An aspartate at the end of a strand, the first of three acidic residues in a row, marks this site on the target, a DUF2185 domain-containing protein from Bacteroidota. The binder is a nanobody. All structures and binding effects here are model predictions, not experimental findings.

Target sequence: MNKKNFQEPLDTAVITTKYIVFGNSPILYVFHDEDGVWQFHGPEENINEDDAAIIRLDEMIKIDDSILSVSDLPVGWQAMRKDIYSDWRIVSPY

Starting binder: QVQLQESGGGLVQPGGSLRLSCAASGTLSSFLNVGWYRQAPGKERELVASITFLRRTRYAESVEGRFTISRDNVKNTLYLQMNSLKPEDTAMYYCRDLTRDSWGQGTQVTVSS

Predicted complex (target, then binder):
Amino acid sequence: MNKKNFQEPLDTAVITTKYIVFGNSPILYVFHDEDGVWQFHGPEENINEDDAAIIRLDEMIKIDDSILSVSDLPVGWQAMRKDIYSDWRIVSPY
Amino acid sequence: QVQLQESGGGLVQPGGSLRLSCAASGTLSSFLNVGWYRQAPGKERELVASITFLRRTRYAESVEGRFTISRDNVKNTLYLQMNSLKPEDTAMYYCRDLTRDSWGQGTQVTVSS
Repeated sequence: MNKKNFQEPLDTAVITTKYIVFGNSPILYVFHDEDGVWQFHGPEENINEDDAAIIRLDEMIKIDDSILSVSDLPVGWQAMRKDIYSDWRIVSPY
Repeated sequence: QVQLQESGGGLVQPGGSLRLSCAASGTLSSFLNVGWYRQAPGKERELVASITFLRRTRYAESVEGRFTISRDNVKNTLYLQMNSLKPEDTAMYYCRDLTRDSWGQGTQVTVSS
């Protein structure tokens, strides 16, 4: 079985950026924070609070369903990739 | 690749305080997922504190309430404020940029009893 799904409901709020939601920024980093919140980030530097966007998980998947492949990241872990055509690399916080 | 440089370590008496700094060199400065780690002699490296986007923080139980992680986005600097220091806090302290999977060289903290 190669297809994975998030355990969270599809209407779960996730953190991302306006560059991903309203721009064409690729998703290159996925954080699963210790409190269970998911974050999705692109290559942008100098991101601040004004750049945040909070959307539904199902909306995030519609933007790029390749994030399903890292939906099993444990809390506190990160996934990253060089570009949207690259495999995810898993980064342990420990 | 971002280069990280820790500073602020030293020798301090129990109950004292230190503030560690981690500066990022070069033109890159986004600290989206960063943390402080420590390694005492004969022990494995352990997470002390981390901070992600929107100031979402986590602390090891052994330091919670005594240590505070923070960042200055203008100066591209990560800080660890260490209060009420104990001999068991003695270790080499490292900053790590998890977003770029890179480490600093470390700064020594010694708390003598």

Numbering is sequential along each chain. Each mutant carries replacements in the binder and is compared with the template, the best design so far, which at first is the starting binder.

## Mutant 1

Problem: Following Asn33 to Thr in CDR1 and Arg56 to Met in CDR2, how does predicted binding compare with the template's?

Solution: It is far worse. In the template, Asn33 touches the target's Phe31 and hydrogen-bonds to Gln78, while Arg56 lies against the target's Ile15 and Val37 and forms salt bridges with Asp33 and Asp35. Methionine cannot pair with those acids, but the mutant has no reliable pose, and either replacement could be responsible. The template stays.

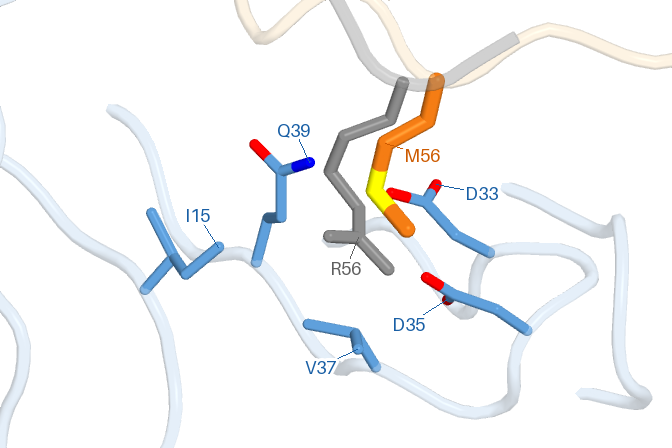
Arg56 to Met near the target's Asp33, Asp35 and Val37, with the old side chain gray, the new one orange and target residues blue. Here and below, any dashes link polar atoms that lie close in one sampled model; the text goes by what most predictions agree on, which may be fewer bonds.

## Mutant 2

Problem: Characterise the predicted effect on binding of Arg58 to Glu in CDR2 with Asp101 to Gly in CDR3.

Solution: Strongly unfavourable. The template pairs Arg58 with the target's Glu34 and Asp101 with the target's Arg89. One replacement sets acid against acid and the other removes a side chain, so neither salt bridge can survive. No dependable pose emerges, and both are discarded.

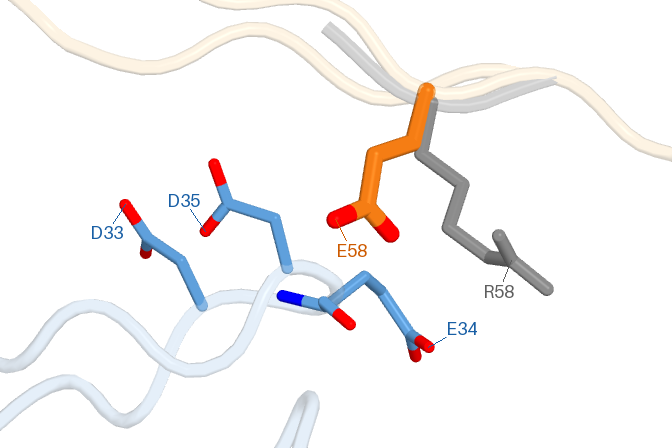
Arg58 to Glu, laid onto the template's pose, beside the target's Asp33, Glu34 and Asp35.

## Mutant 3

Problem: True or false: Ser30 to Val in CDR1 changes predicted binding very little.

Solution: False; it deteriorates sharply. Ser30 only grazes the target's loop at Glu45, Asn46 and Ile47, yet the valine mutant cannot be placed with confidence. Such light contact does not explain so large a loss. Serine stays.

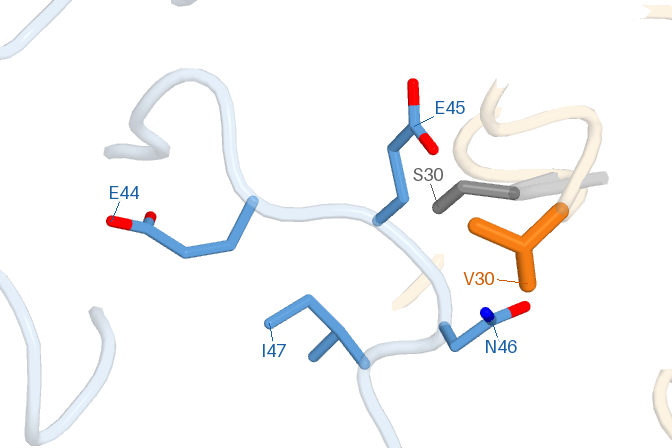
Ser30 to Val, laid onto the template's pose, beside target residues Glu44 to Ile47.

## Mutant 4

Problem: With Leu28 to Glu in CDR1 and Leu54 to Ile in CDR2, how does the mutant compare in predicted binding?

Solution: It falls far below the template. Leu28 has no lasting target contact, whereas Leu54 rests on the target's Ile15, Glu49 and Ala52. Isoleucine's earlier branch may fit poorly, or an added acid may disfavour this acidic site; the uncertain pose cannot tell us. Both leucines remain.

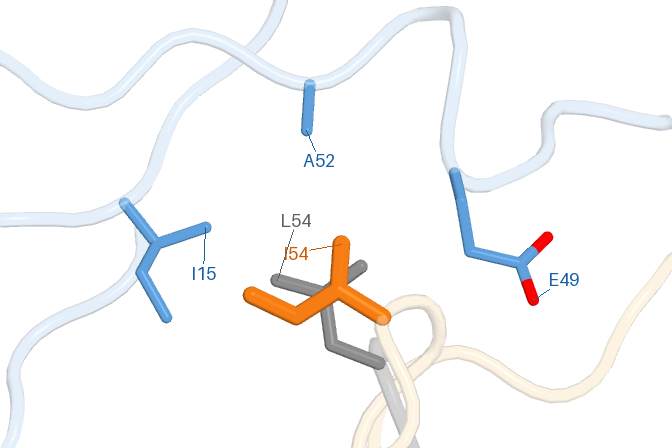
Leu54 to Ile beside the target's Ile15, Glu49 and Ala52.

## Mutant 5

Problem: What is the predicted effect on binding of Thr52 to Lys with Leu54 to Asn, both in CDR2?

Solution: Very unfavourable. Thr52 hydrogen-bonds to the target's Gln39, and lysine is much longer. Polar asparagine plausibly suits the target's Ile15 and Ala52 less well than leucine does. The mutant has no credible pose, neither replacement is isolated, and the template stands.

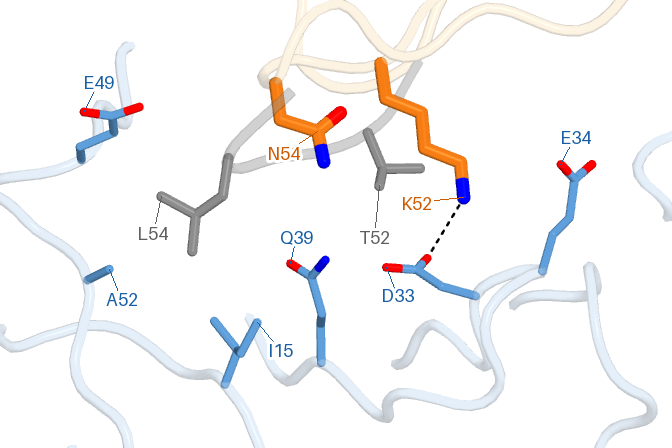
Thr52 to Lys and Leu54 to Asn near the target's Ile15, Asp33, Gln39 and Ala52.

## Mutant 6

Problem: True or false: Thr99 to Arg in CDR3 leaves predicted binding much as it is.

Solution: False; it improves greatly. Threonine simply leans on the target's Tyr29. Arginine keeps that contact and adds hydrogen bonds to the target's backbone at Glu44 and Glu45, probably because it combines long reach with several hydrogen-bond donors. The binder's Thr52 also comes to touch the target's Asp33. This mutant becomes the template.

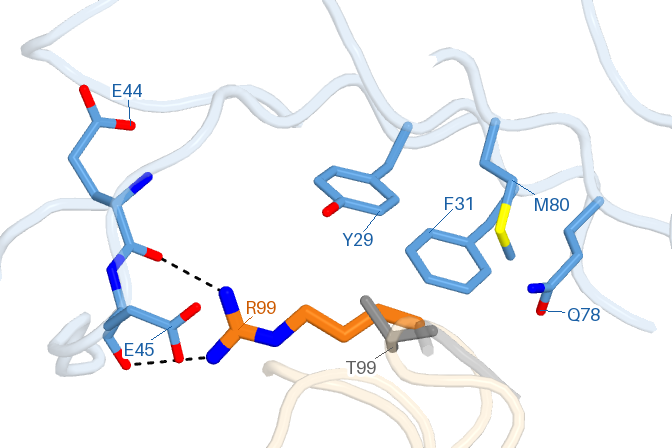
Thr99 to Arg among the target's Tyr29, Phe31, Glu44 and Glu45.

## Mutant 7

Problem: Following Arg55 to Tyr in CDR2 and Asp101 to Glu in CDR3, how does predicted binding compare with the template's?

Solution: It is worse. Tyrosine trades arginine's salt bridge with the target's Glu49 for a hydrogen bond and packing, and the binder's Phe53 loses touch with that glutamate. Glu101 keeps the bridge to the target's Arg89 and reaches Met80 and Val91, but added contacts need not mean a better design. Neither replacement is kept.

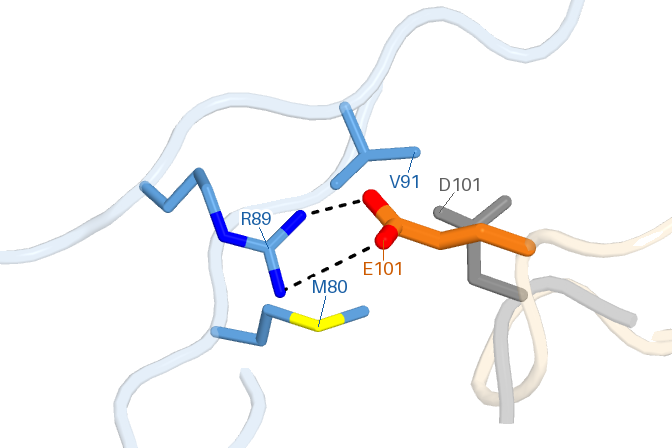
Asp101 to Glu beside the target's Met80, Arg89 and Val91.

## Mutant 8

Problem: Characterise the predicted effect on binding of Ser30 to His in CDR1 with Arg99 to Leu in CDR3.

Solution: Strongly unfavourable. In this template Ser30 hydrogen-bonds to the target's backbone at Glu45 and Ile47; histidine merely rests on Glu45. Leu99 contacts the target's Tyr29 and Phe31 but lacks arginine's donors, and the binder's Asp101 loses its salt bridge. Nonpolar packing apparently cannot make up for these polar links. The template stays.

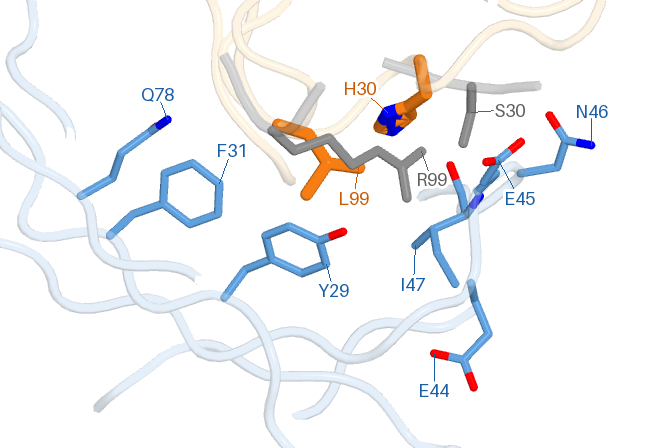
Arg99 to Leu and Ser30 to His near the target's Tyr29, Phe31, Glu45 and Ile47.

## Mutant 9

Problem: True or false: Phe53 to Tyr in CDR2 changes predicted binding very little.

Solution: False; it deteriorates severely. Phe53 nestles among the target's Ile15, His41, Ile47, Asn48, Glu49 and Ala52. One added hydroxyl leaves no trustworthy pose, suggesting that this pocket accommodates a polar group poorly. Phenylalanine stays.

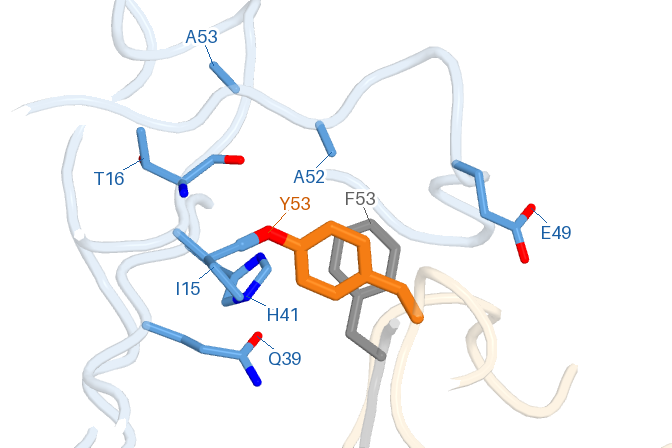
Phe53 to Tyr among the target's Ile15, His41, Glu49 and Ala52.

## Mutant 10

Problem: After Leu32 to His in CDR1 and Arg99 to Pro in CDR3, how does the mutant compare in predicted binding?

Solution: It is far worse than the template. Leu32 lies against the target's Phe31, His41 and Ile47, while histidine holds no stable contact. Pro99 touches the target's Phe31 and Gln78 but cannot donate arginine's hydrogen bonds. The binder's own Phe31 gains contacts as its Asn33 and Thr52 lose some, suggesting a shifted fit. Both replacements are dropped.

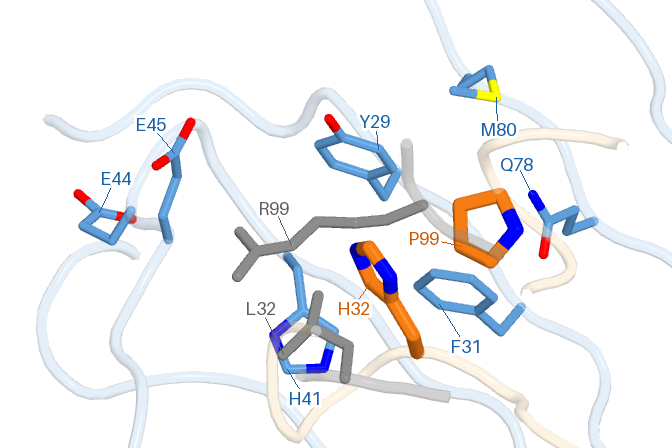
Arg99 to Pro and Leu32 to His near the target's Tyr29, Phe31, His41 and Glu45.

## Mutant 11

Problem: Characterise the predicted effect on binding of Phe53 to His in CDR2.

Solution: Very unfavourable, with no convincing pose. Histidine is smaller than phenylalanine and tyrosine is larger, but both are more polar. The pocket by the target's Ile15, Ile47 and Ala52 therefore seems to prefer a wholly nonpolar ring. The template is unchanged.

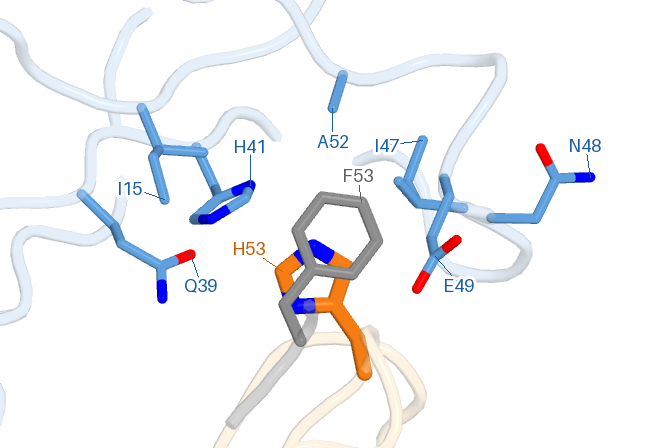
Phe53 to His among the target's Ile15, His41, Ile47 and Ala52.

## Mutant 12

Problem: True or false: Thr52 to Arg with Arg55 to Ser, both in CDR2, makes little difference to predicted binding.

Solution: False; it improves. Thr52 only touches the target's Asp33, whereas arginine also forms salt bridges with Asp33 and Glu34, which may outweigh the bridge to the target's Glu49 that Ser55 gives up. The binder's Leu54 and Arg99 gain hydrogen bonds, while its Asn33 and Tyr37 each lose one. The pair enters the template.

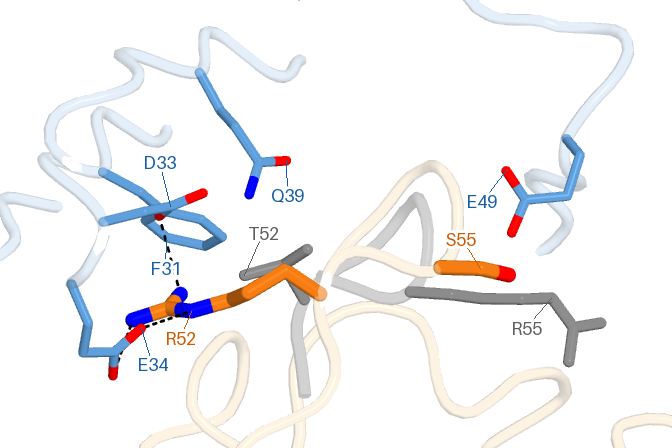
Thr52 to Arg and Arg55 to Ser near the target's Asp33, Glu34 and Glu49.

## Mutant 13

Problem: Following Arg56 to Gly in CDR2, how does predicted binding compare with the template's?

Solution: It is far worse. Arginine's hydrocarbon stem covers the target's Ile15 and Val37 while its charged tip pairs with Asp33 and Asp35. Glycine makes none of these contacts and may also loosen the loop. This single replacement shows that the position matters in its own right, and Arg56 stays.

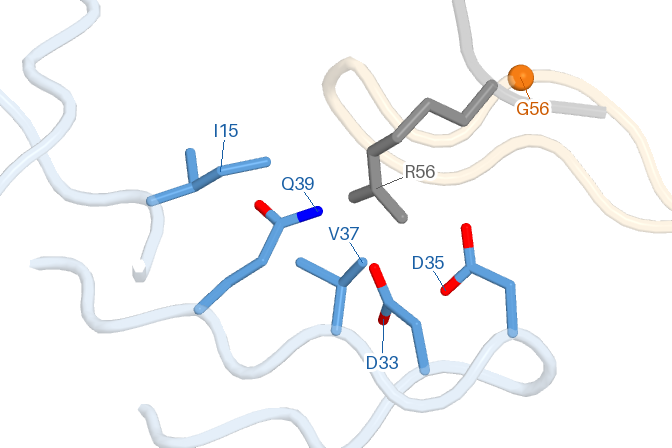
Arg56 to Gly near the target's Ile15, Asp33, Asp35 and Val37.

## Mutant 14

Problem: What is the predicted effect on binding of Leu32 to Arg in CDR1 with Arg58 to Val in CDR2?

Solution: Essentially neutral. Arg32 exchanges leucine's packing on the target's Ile47 for a hydrogen bond to that residue's backbone. In this template Arg58 touches the target's Glu34 without a salt bridge, so valine, contacting Glu34 and Asp35, may sacrifice little. With no clear gain, the template stays.

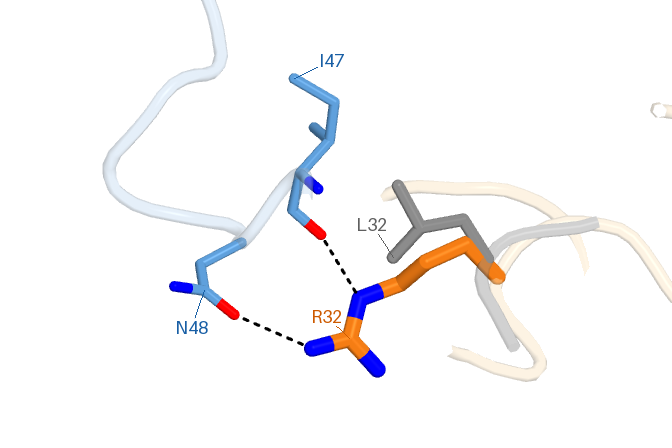
Leu32 to Arg beside the target's Ile47 and Asn48.

## Mutant 15

Problem: True or false: Arg52 to Met in CDR2 changes predicted binding very little.

Solution: False; it deteriorates. Methionine still lies against the target's Asp33 but forms no salt bridge with Asp33 or Glu34. Since a long neutral side chain falls short, arginine's charged tip probably supplies the advantage. Arg52 is retained.

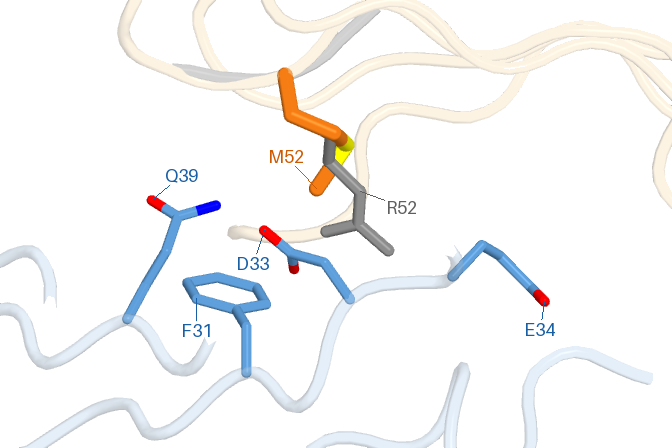
Arg52 to Met beside the target's Asp33, Glu34 and Gln39.

## Mutant 16

Problem: With Arg52 to Asn in CDR2 and Arg99 to Pro in CDR3, how does the mutant compare in predicted binding?

Solution: It falls far below the template. Asn52 scarcely reaches the target's Asp33 and Gln39. Pro99 keeps contact with the target's Tyr29 and Phe31, but loses arginine's hydrogen bonds to the backbone of Gly42, Pro43 and Glu44 and its salt bridge with Glu45. Both acidic patches lose a charged partner, a likely cause. Both arginines stay.

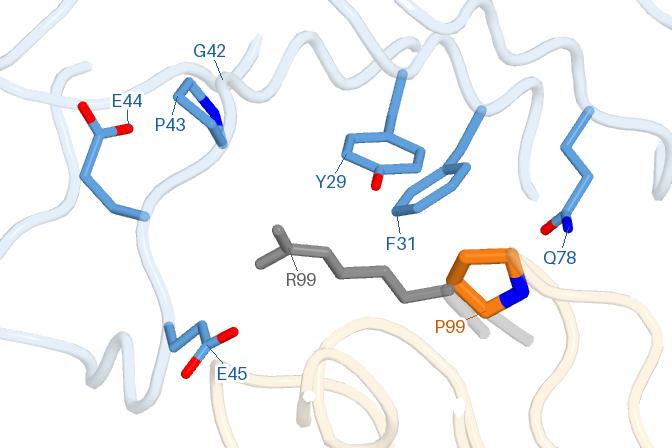
Arg99 to Pro near the target's Tyr29, Phe31 and loop residues Gly42 to Glu45.

## Mutant 17

Problem: Characterise the predicted effect on binding of Leu28 to Ile in CDR1 with Leu98 to Phe in CDR3.

Solution: Favourable. Position 28 has no persistent target contact either way, and position 98 keeps its backbone hydrogen bond to the target's Gln78, so direct contacts do not explain the gain. The effect may be indirect: the binder's Ser29 now meets the target's Asn46, and framework Tyr37 regains a hydrogen bond to the backbone of the target's Pro93. Both replacements join the template.

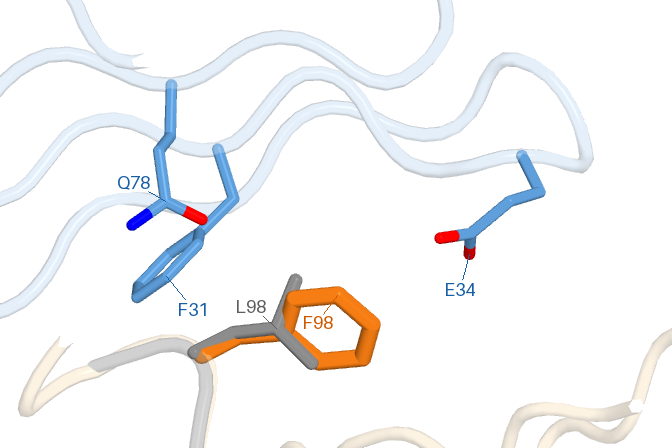
Leu98 to Phe near the target's Phe31, Glu34 and Gln78.

## Mutant 18

Problem: True or false: in the current template, Ser30 to Val in CDR1 changes predicted binding very little.

Solution: True. Serine's hydrogen bond to the backbone of the target's Glu45 disappears, and valine only brushes Glu45 and Asn46. The same replacement is very costly in the starting binder, so contacts gained since then may cushion it. Serine stays.

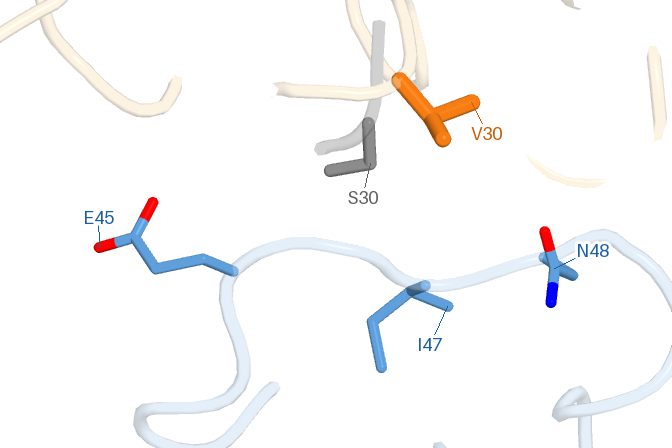
Ser30 to Val beside the target's Glu45, Ile47 and Asn48.

## What the target wants

The best design is mutant 17, which carries Leu28 to Ile, Thr52 to Arg, Arg55 to Ser, Leu98 to Phe and Thr99 to Arg. It has a confidently modelled interface and is predicted to bind far better than the starting binder.

Final binder: QVQLQESGGGLVQPGGSLRLSCAASGTISSFLNVGWYRQAPGKERELVASIRFLSRTRYAESVEGRFTISRDNVKNTLYLQMNSLKPEDTAMYYCRDFRRDSWGQGTQVTVSS

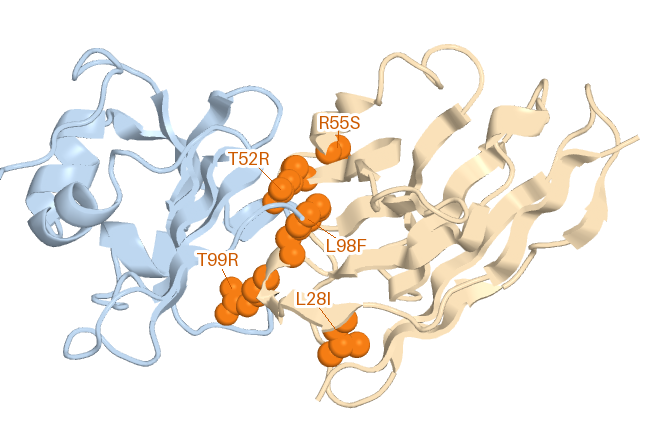
The final complex, with the target pale blue, the binder pale orange and side chains that differ from the start as orange spheres.

The predictions favour long, positively charged side chains at two acidic patches. The binder's Arg52 and Arg56 engage the target's Asp33, Glu34 and Asp35, while its Arg99 crosses the target's Tyr29 and Phe31 to grip the loop from Gly42 to Glu45. They also favour a nonpolar ring at binder position 53, in the pocket by the target's Ile15, His41, Ile47 and Ala52.

The binder's neighbouring Leu54, and its Asp101 opposite the target's Arg89, look worth keeping, although neither is tested alone. Positions 32 and 58 tolerate arginine and valine together, and tolerance at position 30 depends on the rest of the design. What the predictions disfavour most consistently is a polar ring at position 53 or an uncharged substitute for the arginine at 52, 56 or 99.